Q: The target is the bacterial ribonuclease VapC: MILVDSSVWIDYFRSADTPQVALLDSLFGRSPIAVGDLIAAEVLQGIRDDREYKLVKKTLEAFDHIDLAGYALAVRASENYRALRAKGVTIRKTIDTLIATRCIEDDLTLLHADRDFHPFTEYLGLKVAYSET

The starting design is a 93-residue minibinder: GVRGLMRETARQVIAALQFLRRNAEDPDALIPAMYFRGMMLIKREAKRLGMSEEELEEAIEKWYEVEDEYEERKNGKNDLEIYLEILRRVVRQ

This is the structural model for those sequences.
């Protein structure tokens, strides 16, 4: 199962020409895709046009939904943040620690376009999806 | 032109829908994603061809019309075939 970061969803719905968008598009009908609750909120709140909002919402409804907003996960994410800080790495965004921690705990693969996830792969076993081309 | 862009976009989305029909567990649920694939194709190809902003806006509006017709006609039973029918008409234009 592949969890998709909000930056990749946003780029997809804006028709950006990136390797991550091309990979996401290739997964439809091939691999299970998941949407995080806070990821969906971030994507949907950024849409001004009502017609587009309805279509994006329907698209996201097609995928598995995963909780990122929870106290127990927040505590484990803070432990991962602190572990990386002890290695000399400071993660800038709290949502990134929540996303990475959920993926590590549930053995999910993350599709992202944010270098801030690299330390989770390097030190904490985060699995990532990359374009093979 | 706009008509050629619409035909080529429709051909590619038809191929994508046919792939989903063969391979997806619930292909009807993925139909909204195919609207966004079509929009992505329109925007990228219009840029590659150097089309005017007015031509791009016309193509985008025509693609919205495809989605609007699908939304009016969908029935929860054969929705993928309805979308294919609409797109095949675009190809013939």
């Amino acid at each position: 199962m592949i969890l998709v970061d909000s930056s990749v969803w946003i780029d997809y719905f804006r028709s950006a020409d990136t390797p991550q968008v091309a990979l996401l598009d290739s997964l439809f009908g091939r691999s299970p895709i998941a949407v995080g609750d806070l990821i969906a909120a971030e994507v949907l709140q950024g849409i001004r046009d009502d017609r587009e909002y309805k279509l994006v919402k329907k698209t996201l409804e097609a995928f598995d939904h995963i909780d990122l907003a929870g106290y127990a996960l927040a505590v484990r994410a803070s432990e991962n943040y602190r572990a990386l800080r002890a290695k000399g790495v400071t993660i800038r965004k709290t949502i990134d620690t929540l996303i990475a921690t959920r993926c590590i705990e549930d053995d999910l693969t993350l599709l992202h376009a944010d270098r801030d996830f690299h330390p989770f792969t390097e030190y904490l076993g985060l699995k990532v999806a990359y374009s093979e081309t | 032109g706009v008509r050629g862009l619409m035909r080529e976009t429709a051909r590619q989305v038809i191929a994508a829908l046919q792939f989903l029909r063969r391979n997806a567990e619930d292909p009807d649920a993925l139909i909204p994603a195919m609207y966004f694939r079509g929009m992505m194709l329109i925007k990228r190809e219009a840029k590659r061809l150097g089309m005017s902003e007015e031509e791009l806006e016309e193509a985008i509006e025509k693609w919205y019309e495809v989605e609007d017709e699908y939304e009016e006609r969908k029935n929860g039973k054969n929705d993928l075939e309805i979308y294919l029918e609409i797109l095949r008409r675009v190809v013939r234009q």

Where do they meet?

A: The target site is mostly helical. Its hydrophobic side chains include Y12, F13, F28, L55, V56, A62 and F63, alongside acidic D17 and D25 and basic R30, R51 and K58. The binder meets it mainly through helix 2, with help from helices 1 and 3. All structures and outcomes here come from computation, not experiment.

Q: Would F36→L be a step backward for this binder?

A: Yes, predicted binding worsens. F36, in helix 2, rests against target Y12, F13, L55 and V56. Leucine keeps F13 and L55 and reaches T59, but gives up Y12 and V56. Binder A33 also loses its backbone hydrogen bond to target Y12. The broad aromatic ring probably fills this patch better.

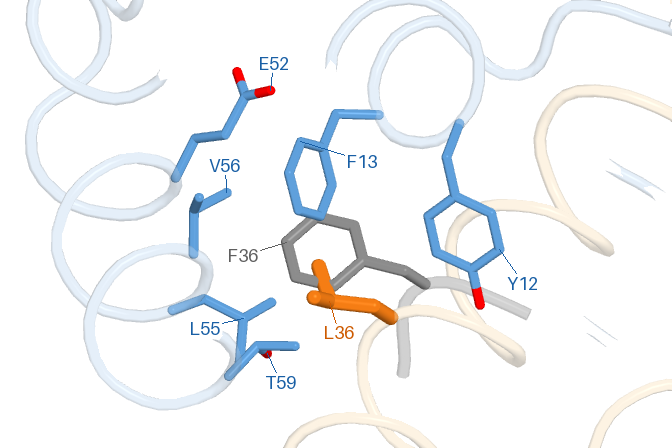
F36→L among target Y12, F13, L55, V56 and T59, with the old side chain gray, the new one orange and target residues blue. Dashes in these pictures mark polar contacts in a single prediction; the discussion ignores those that don't recur across predictions.

Q: Suppose I order Y83→M. Does it bind better or worse than the current lead?

A: Worse, by prediction. Neither side chain at this helix 4 position keeps contact with the target, though binder E67 trades its contact with target L55 for a salt bridge to R51. Any effect is presumably indirect, and the contacts leave the cause unclear.

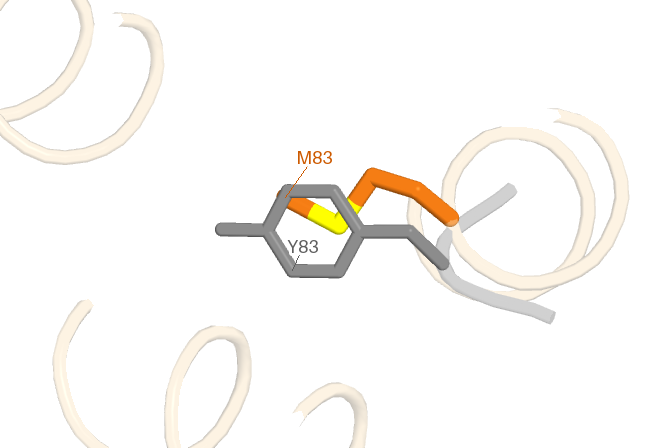
Y83→M, with no target residue near enough to draw.

Q: Is A29→F enhancing, neutral or detrimental for affinity?

A: It is predicted to be strongly detrimental. Alanine in helix 2 touches target A62. Phenylalanine finds no additional partner, and binder F19 loses target G29. There may be too little room for a ring where the two backbones approach.

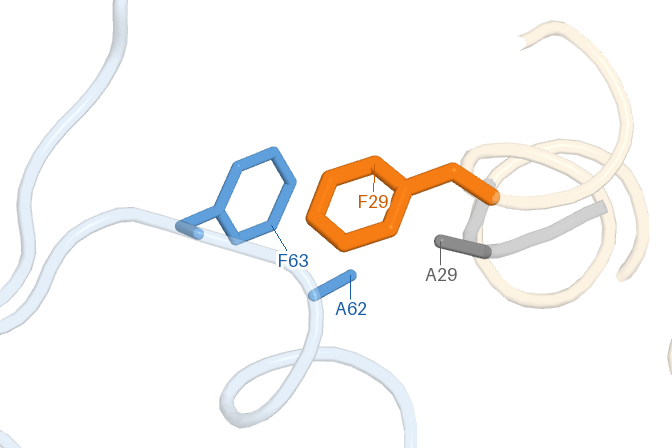
A29→F beside target A62 and F63.

Q: Is the M40→R candidate a poorer binder than the current lead?

A: No, it is predicted to bind better. Methionine in helix 2 lies against target Y12, S15 and V21. Arginine lets go of Y12, keeps the other two and forms salt bridges with target D17 and D25, so its positive charge seems well matched to this acidic corner. Binder M34, R37 and M39 gain packing against target F28, D25 and S15 respectively, while binder E71 loses its salt bridge to target K58. This candidate becomes the current lead, and M40→R is carried forward.

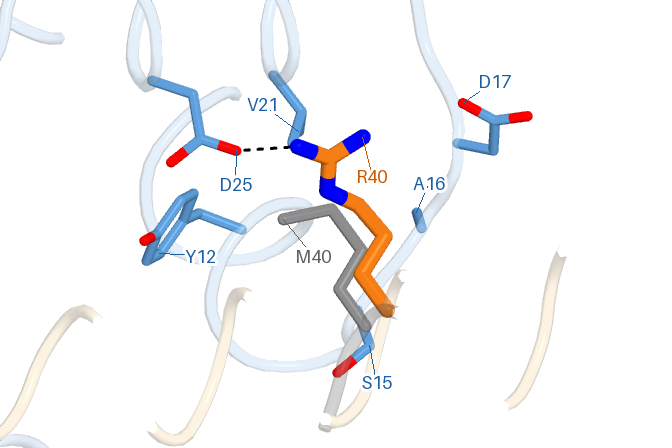
M40→R with target Y12, S15, D17, V21 and D25.

Q: Does G4→S retain, exceed or fall short of the current lead's binding?

A: It retains it in the predictions. Neither glycine nor serine at this early helix 1 position has a lasting target contact, which fits the lack of change. The mutation is not kept.

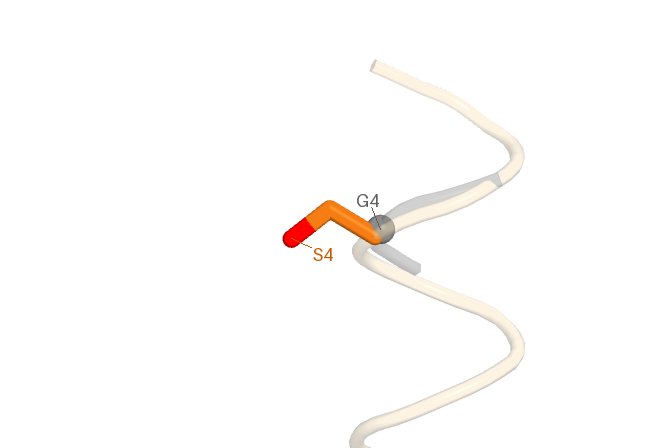
G4→S, with no target residue within drawing range.

Q: Is A33→S predicted to improve on the current lead?

A: No, it is a large step backward. Alanine in helix 2 sits against target F28 and makes a backbone hydrogen bond to target Y12. The serine candidate cannot be placed reliably on the target, so its contacts are unknown. One possibility is that a hydroxyl is costly to bury among aromatic rings.

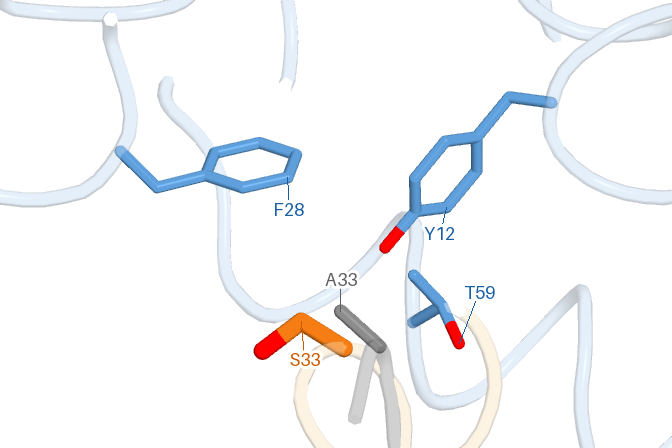
A33→S near target Y12, F28 and T59.

Q: Would Y35→Q set the binder back?

A: Yes, modelled binding worsens sharply. Both residues touch target L55 from helix 2, but polar glutamine probably covers a leucine less well than a flat ring does. Other contacts go too: binder M39 with target S15, binder E67 with target L55, and the salt bridge from binder R44 to target D17.

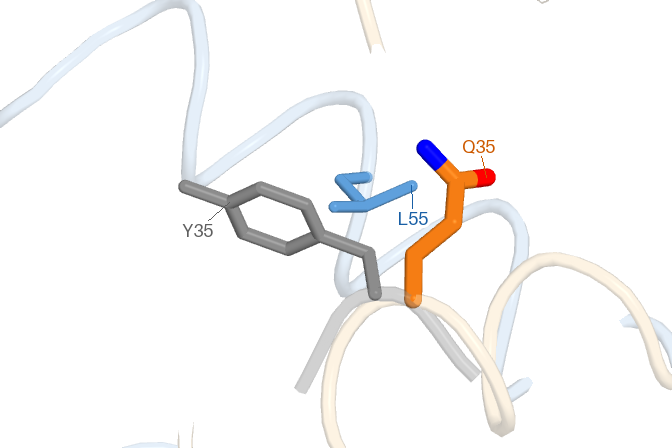
Y35→Q next to target L55.

Q: If I order R40→E, should I expect better or worse binding than the current lead's?

A: Expect much worse. The binder's arginine bridges target D17 and D25 and touches S15 and V21. With glutamate, no dependable arrangement of the complex emerges. Repulsion between the new negative charge and those aspartates is a reasonable inference.

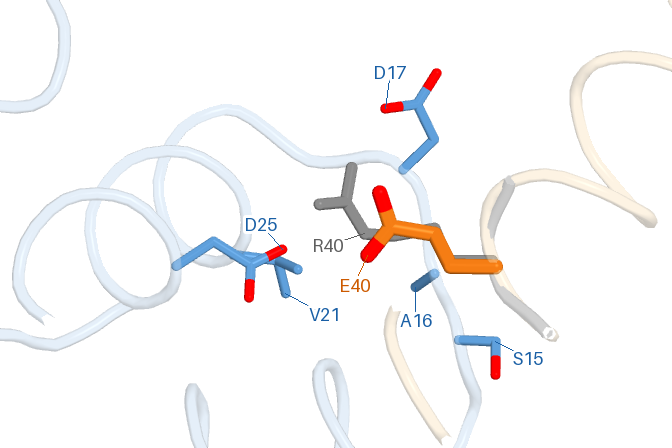
R40→E laid onto the earlier design's pose, with target S15, D17, V21 and D25.

Q: How would you classify R37→H: enhancing, neutral or detrimental?

A: Highly detrimental to computed affinity. In the current lead, this helix 2 arginine lies against target D25. Histidine forms a hydrogen bond to the same aspartate, but it is shorter and mostly uncharged, so it probably complements the acidic surface less well.

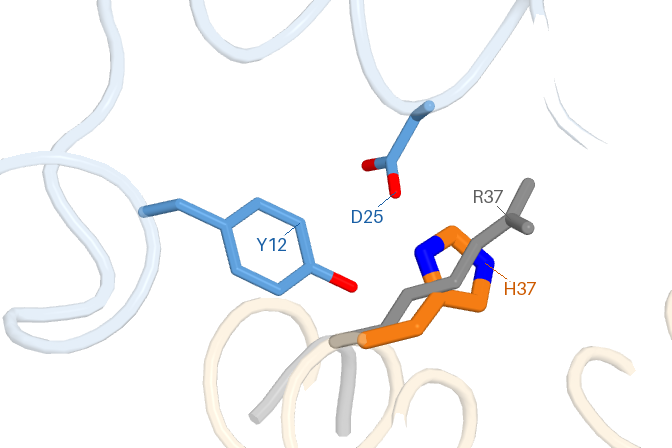
R37→H with target Y12 and D25.

Q: Does K74→N make a poorer binder than the current lead?

A: No, an equivalent one is predicted. This loop lysine only grazes target K58, and asparagine has no persistent contact. Binder E71 regains its salt bridge to K58 and binder A33 gains packing against target Y12, while binder Y64 loses a backbone hydrogen bond to target R51. These shifts may offset each other, and K74 stays.

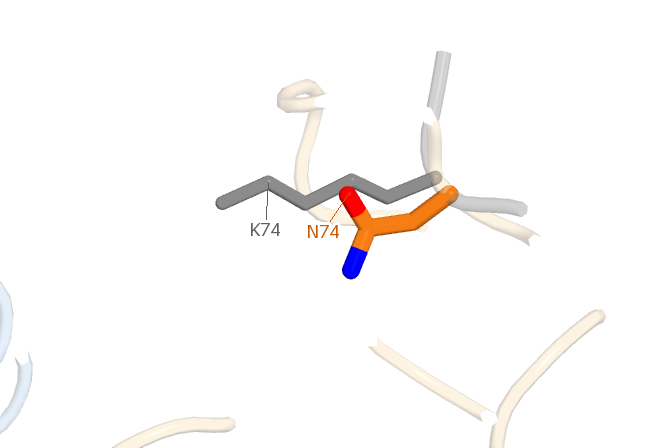
K74→N, with no target residue close enough to show.

Q: Does A33→L match, exceed or fall short of the current lead?

A: Its predicted binding falls short. Leucine touches target Y12, F28, T59 and F63, a wider reach than alanine's, but the backbone hydrogen bond to Y12 disappears. Binder M34 also loses target F28, and binder Y64 its hydrogen bond to target R51. Since serine fares worse still, the position seems to favor a side chain that is both nonpolar and small.

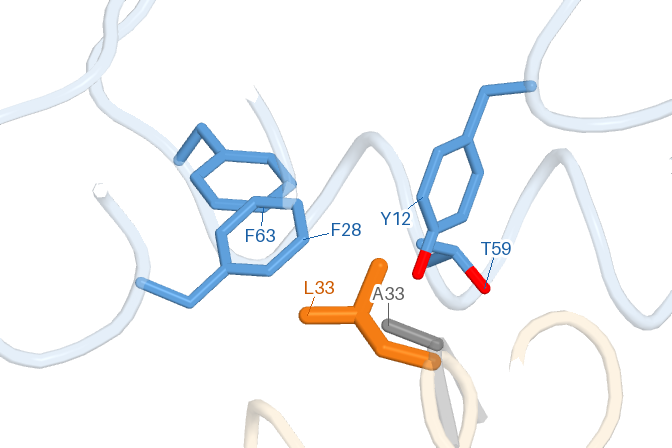
A33→L among target Y12, F28, T59 and F63.

Q: Is R40→L expected to be an improvement?

A: No, a step backward. Leucine keeps only target S15, losing V21 and the salt bridges to D17 and D25. Binder L20 and M39 also come away from target F28 and S15 respectively. Charge plausibly explains the series: arginine outperforms neutral methionine and leucine, and negative glutamate falls far behind it.

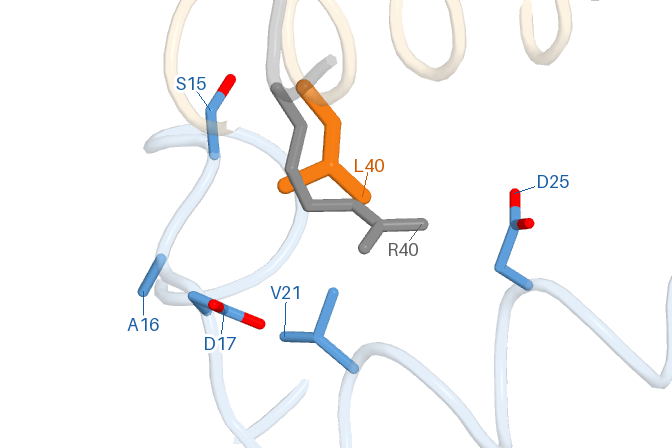
R40→L with target S15, D17, V21 and D25.

Q: Would F19→Y be a step backward?

A: No, the prediction is more like standing still. Either ring in helix 1 rests on target G29 and R30, and tyrosine adds a hydrogen bond to R30. Binder E71 gains a salt bridge to target K58, but binder Y64 and E67 lose their links to target R51 and L55. The new hydrogen bond may merely replace one with water. F19 stays.

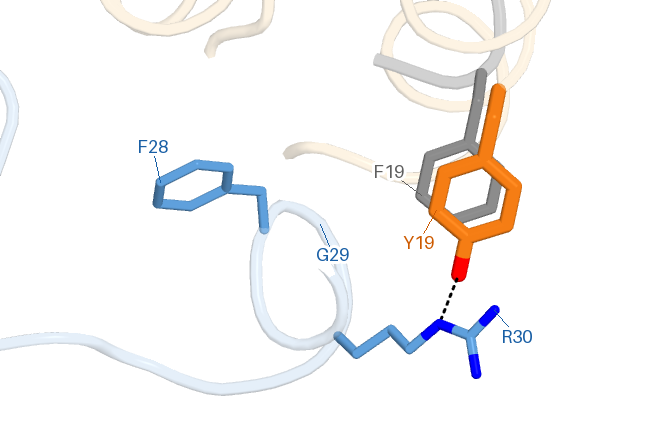
F19→Y beside target F28, G29 and R30.

Q: I'm considering ordering P32→S. Does it bind better or worse than the current lead?

A: Far worse; predicted binding drops steeply. Proline, early in helix 2, fits against target K58 and T59, whereas serine only brushes T59. Binder F19 loses target G29 and R30, and binder L30 loses target F63. New salt bridges from binder E61 and E71 to target R51 and K58 do not compensate. The rigid ring may help seat this part of the binder.

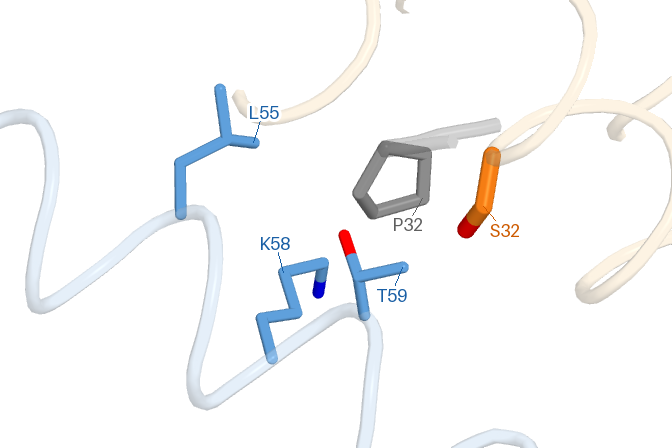
P32→S near target L55, K58 and T59.

Q: And is P32→R enhancing, neutral or detrimental?

A: Severely detrimental, as modelled. Arginine keeps target T59 but not K58. Binder F19, L20 and L30 lose target G29, F28 and F63 respectively, although the same salt bridges appear as with serine and binder F36 reaches target T59. With both a short and a long replacement doing badly, proline's compact shape and backbone constraint are probably what matter.

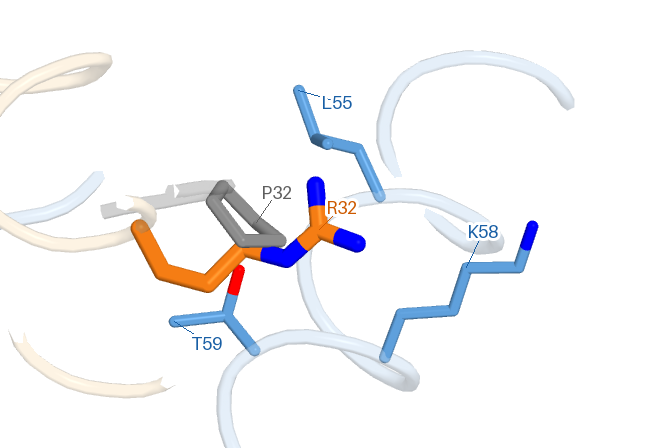
P32→R near target L55, K58 and T59.

Q: Is the A29→V candidate a poorer binder than the current lead?

A: Yes, it is predicted to be far poorer. Valine keeps alanine's contact with target A62 and adds F63, so contacts alone do not explain the drop. Together with the phenylalanine result, it suggests a tight space. Valine's branching near the backbone also tends to suit helices less well.

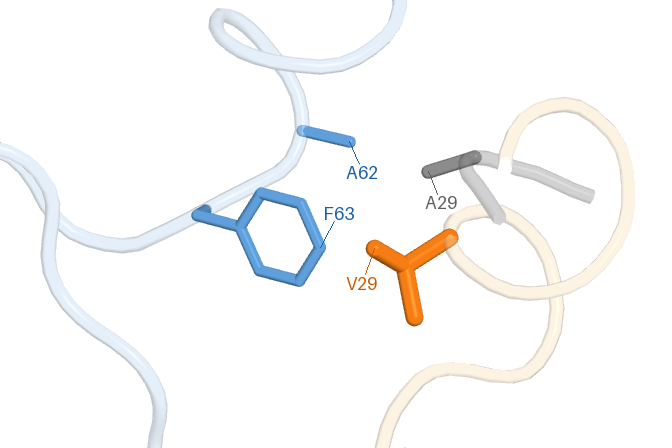
A29→V beside target A62 and F63.

Q: Does L30→V preserve the current lead's binding, surpass it or fall short?

A: It falls far short in the predictions. Leucine in helix 2 spans target F28 and F63, while the shorter valine reaches only F28. Being hydrophobic is apparently not enough without the length to meet both rings.

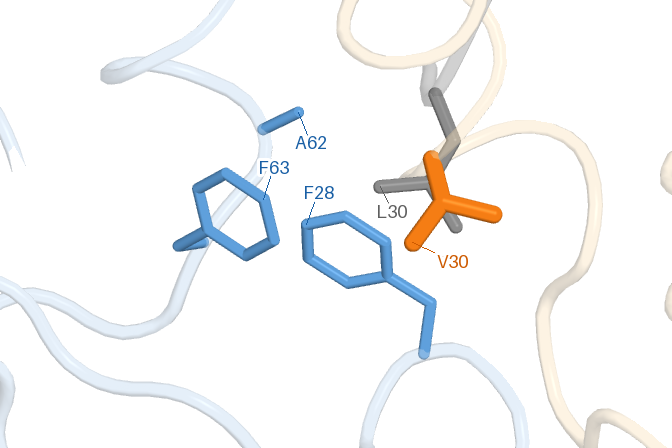
L30→V with target F28, A62 and F63.

Q: Is Y64→R predicted to improve on the current lead?

A: Yes, it is an improvement, and the mutation is kept. Tyrosine in helix 3 has a backbone hydrogen bond to target R51. Arginine loses it and puts a positive charge near R51, which would normally be unfavorable. Elsewhere, binder R40 gains packing against target D17. That may help, but the contacts do not really account for the gain.

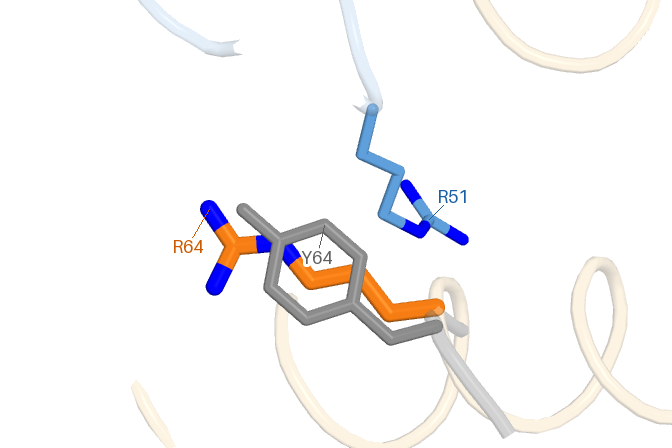
Y64→R next to target R51.

Q: Which design comes out best overall?

A: The one carrying M40→R + Y64→R. It is predicted to bind far better than the starting design, and its interface is modelled with confidence.

Its sequence is: GVRGLMRETARQVIAALQFLRRNAEDPDALIPAMYFRGMRLIKREAKRLGMSEEELEEAIEKWREVEDEYEERKNGKNDLEIYLEILRRVVRQ

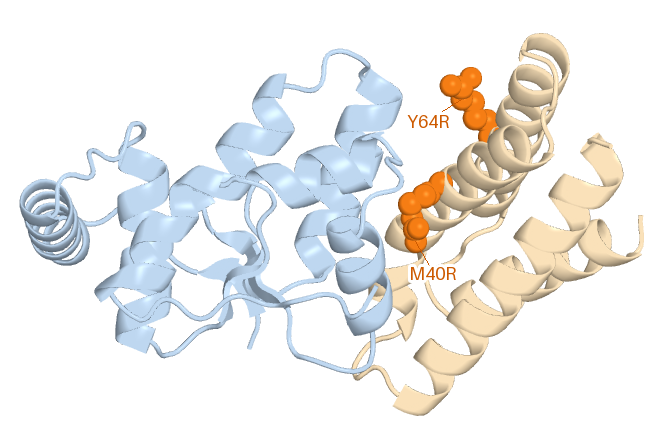
The whole final complex, with the target pale blue, the binder pale orange and the side chains of M40→R + Y64→R as orange spheres.

Q: What does this target want from a binder?

A: The predictions favor a closely fitted helix 2. On the binder, that means aromatic Y35 and F36 over target L55 and its neighbors, L30 long enough to span target F28 and F63, proline at 32 against target K58 and T59, and small alanines at 29 and 33. They also favor arginines at binder positions 37 and 40, facing the acidic patch of target D17 and D25. Arginine at binder position 64 helps for unclear reasons, while positions 4, 19 and 74 tolerate the mutations tried.

They disfavor extra bulk at binder positions 29 and 33, a hydroxyl at 33, a shorter side chain at 30, loss of the rings at 32, 35 and 36, histidine at 37, and neutral or especially acidic residues at 40. Even binder Y83, away from the interface, is preferred to methionine. An added contact does not by itself improve predicted binding: size and charge appear to need to match the patch they face.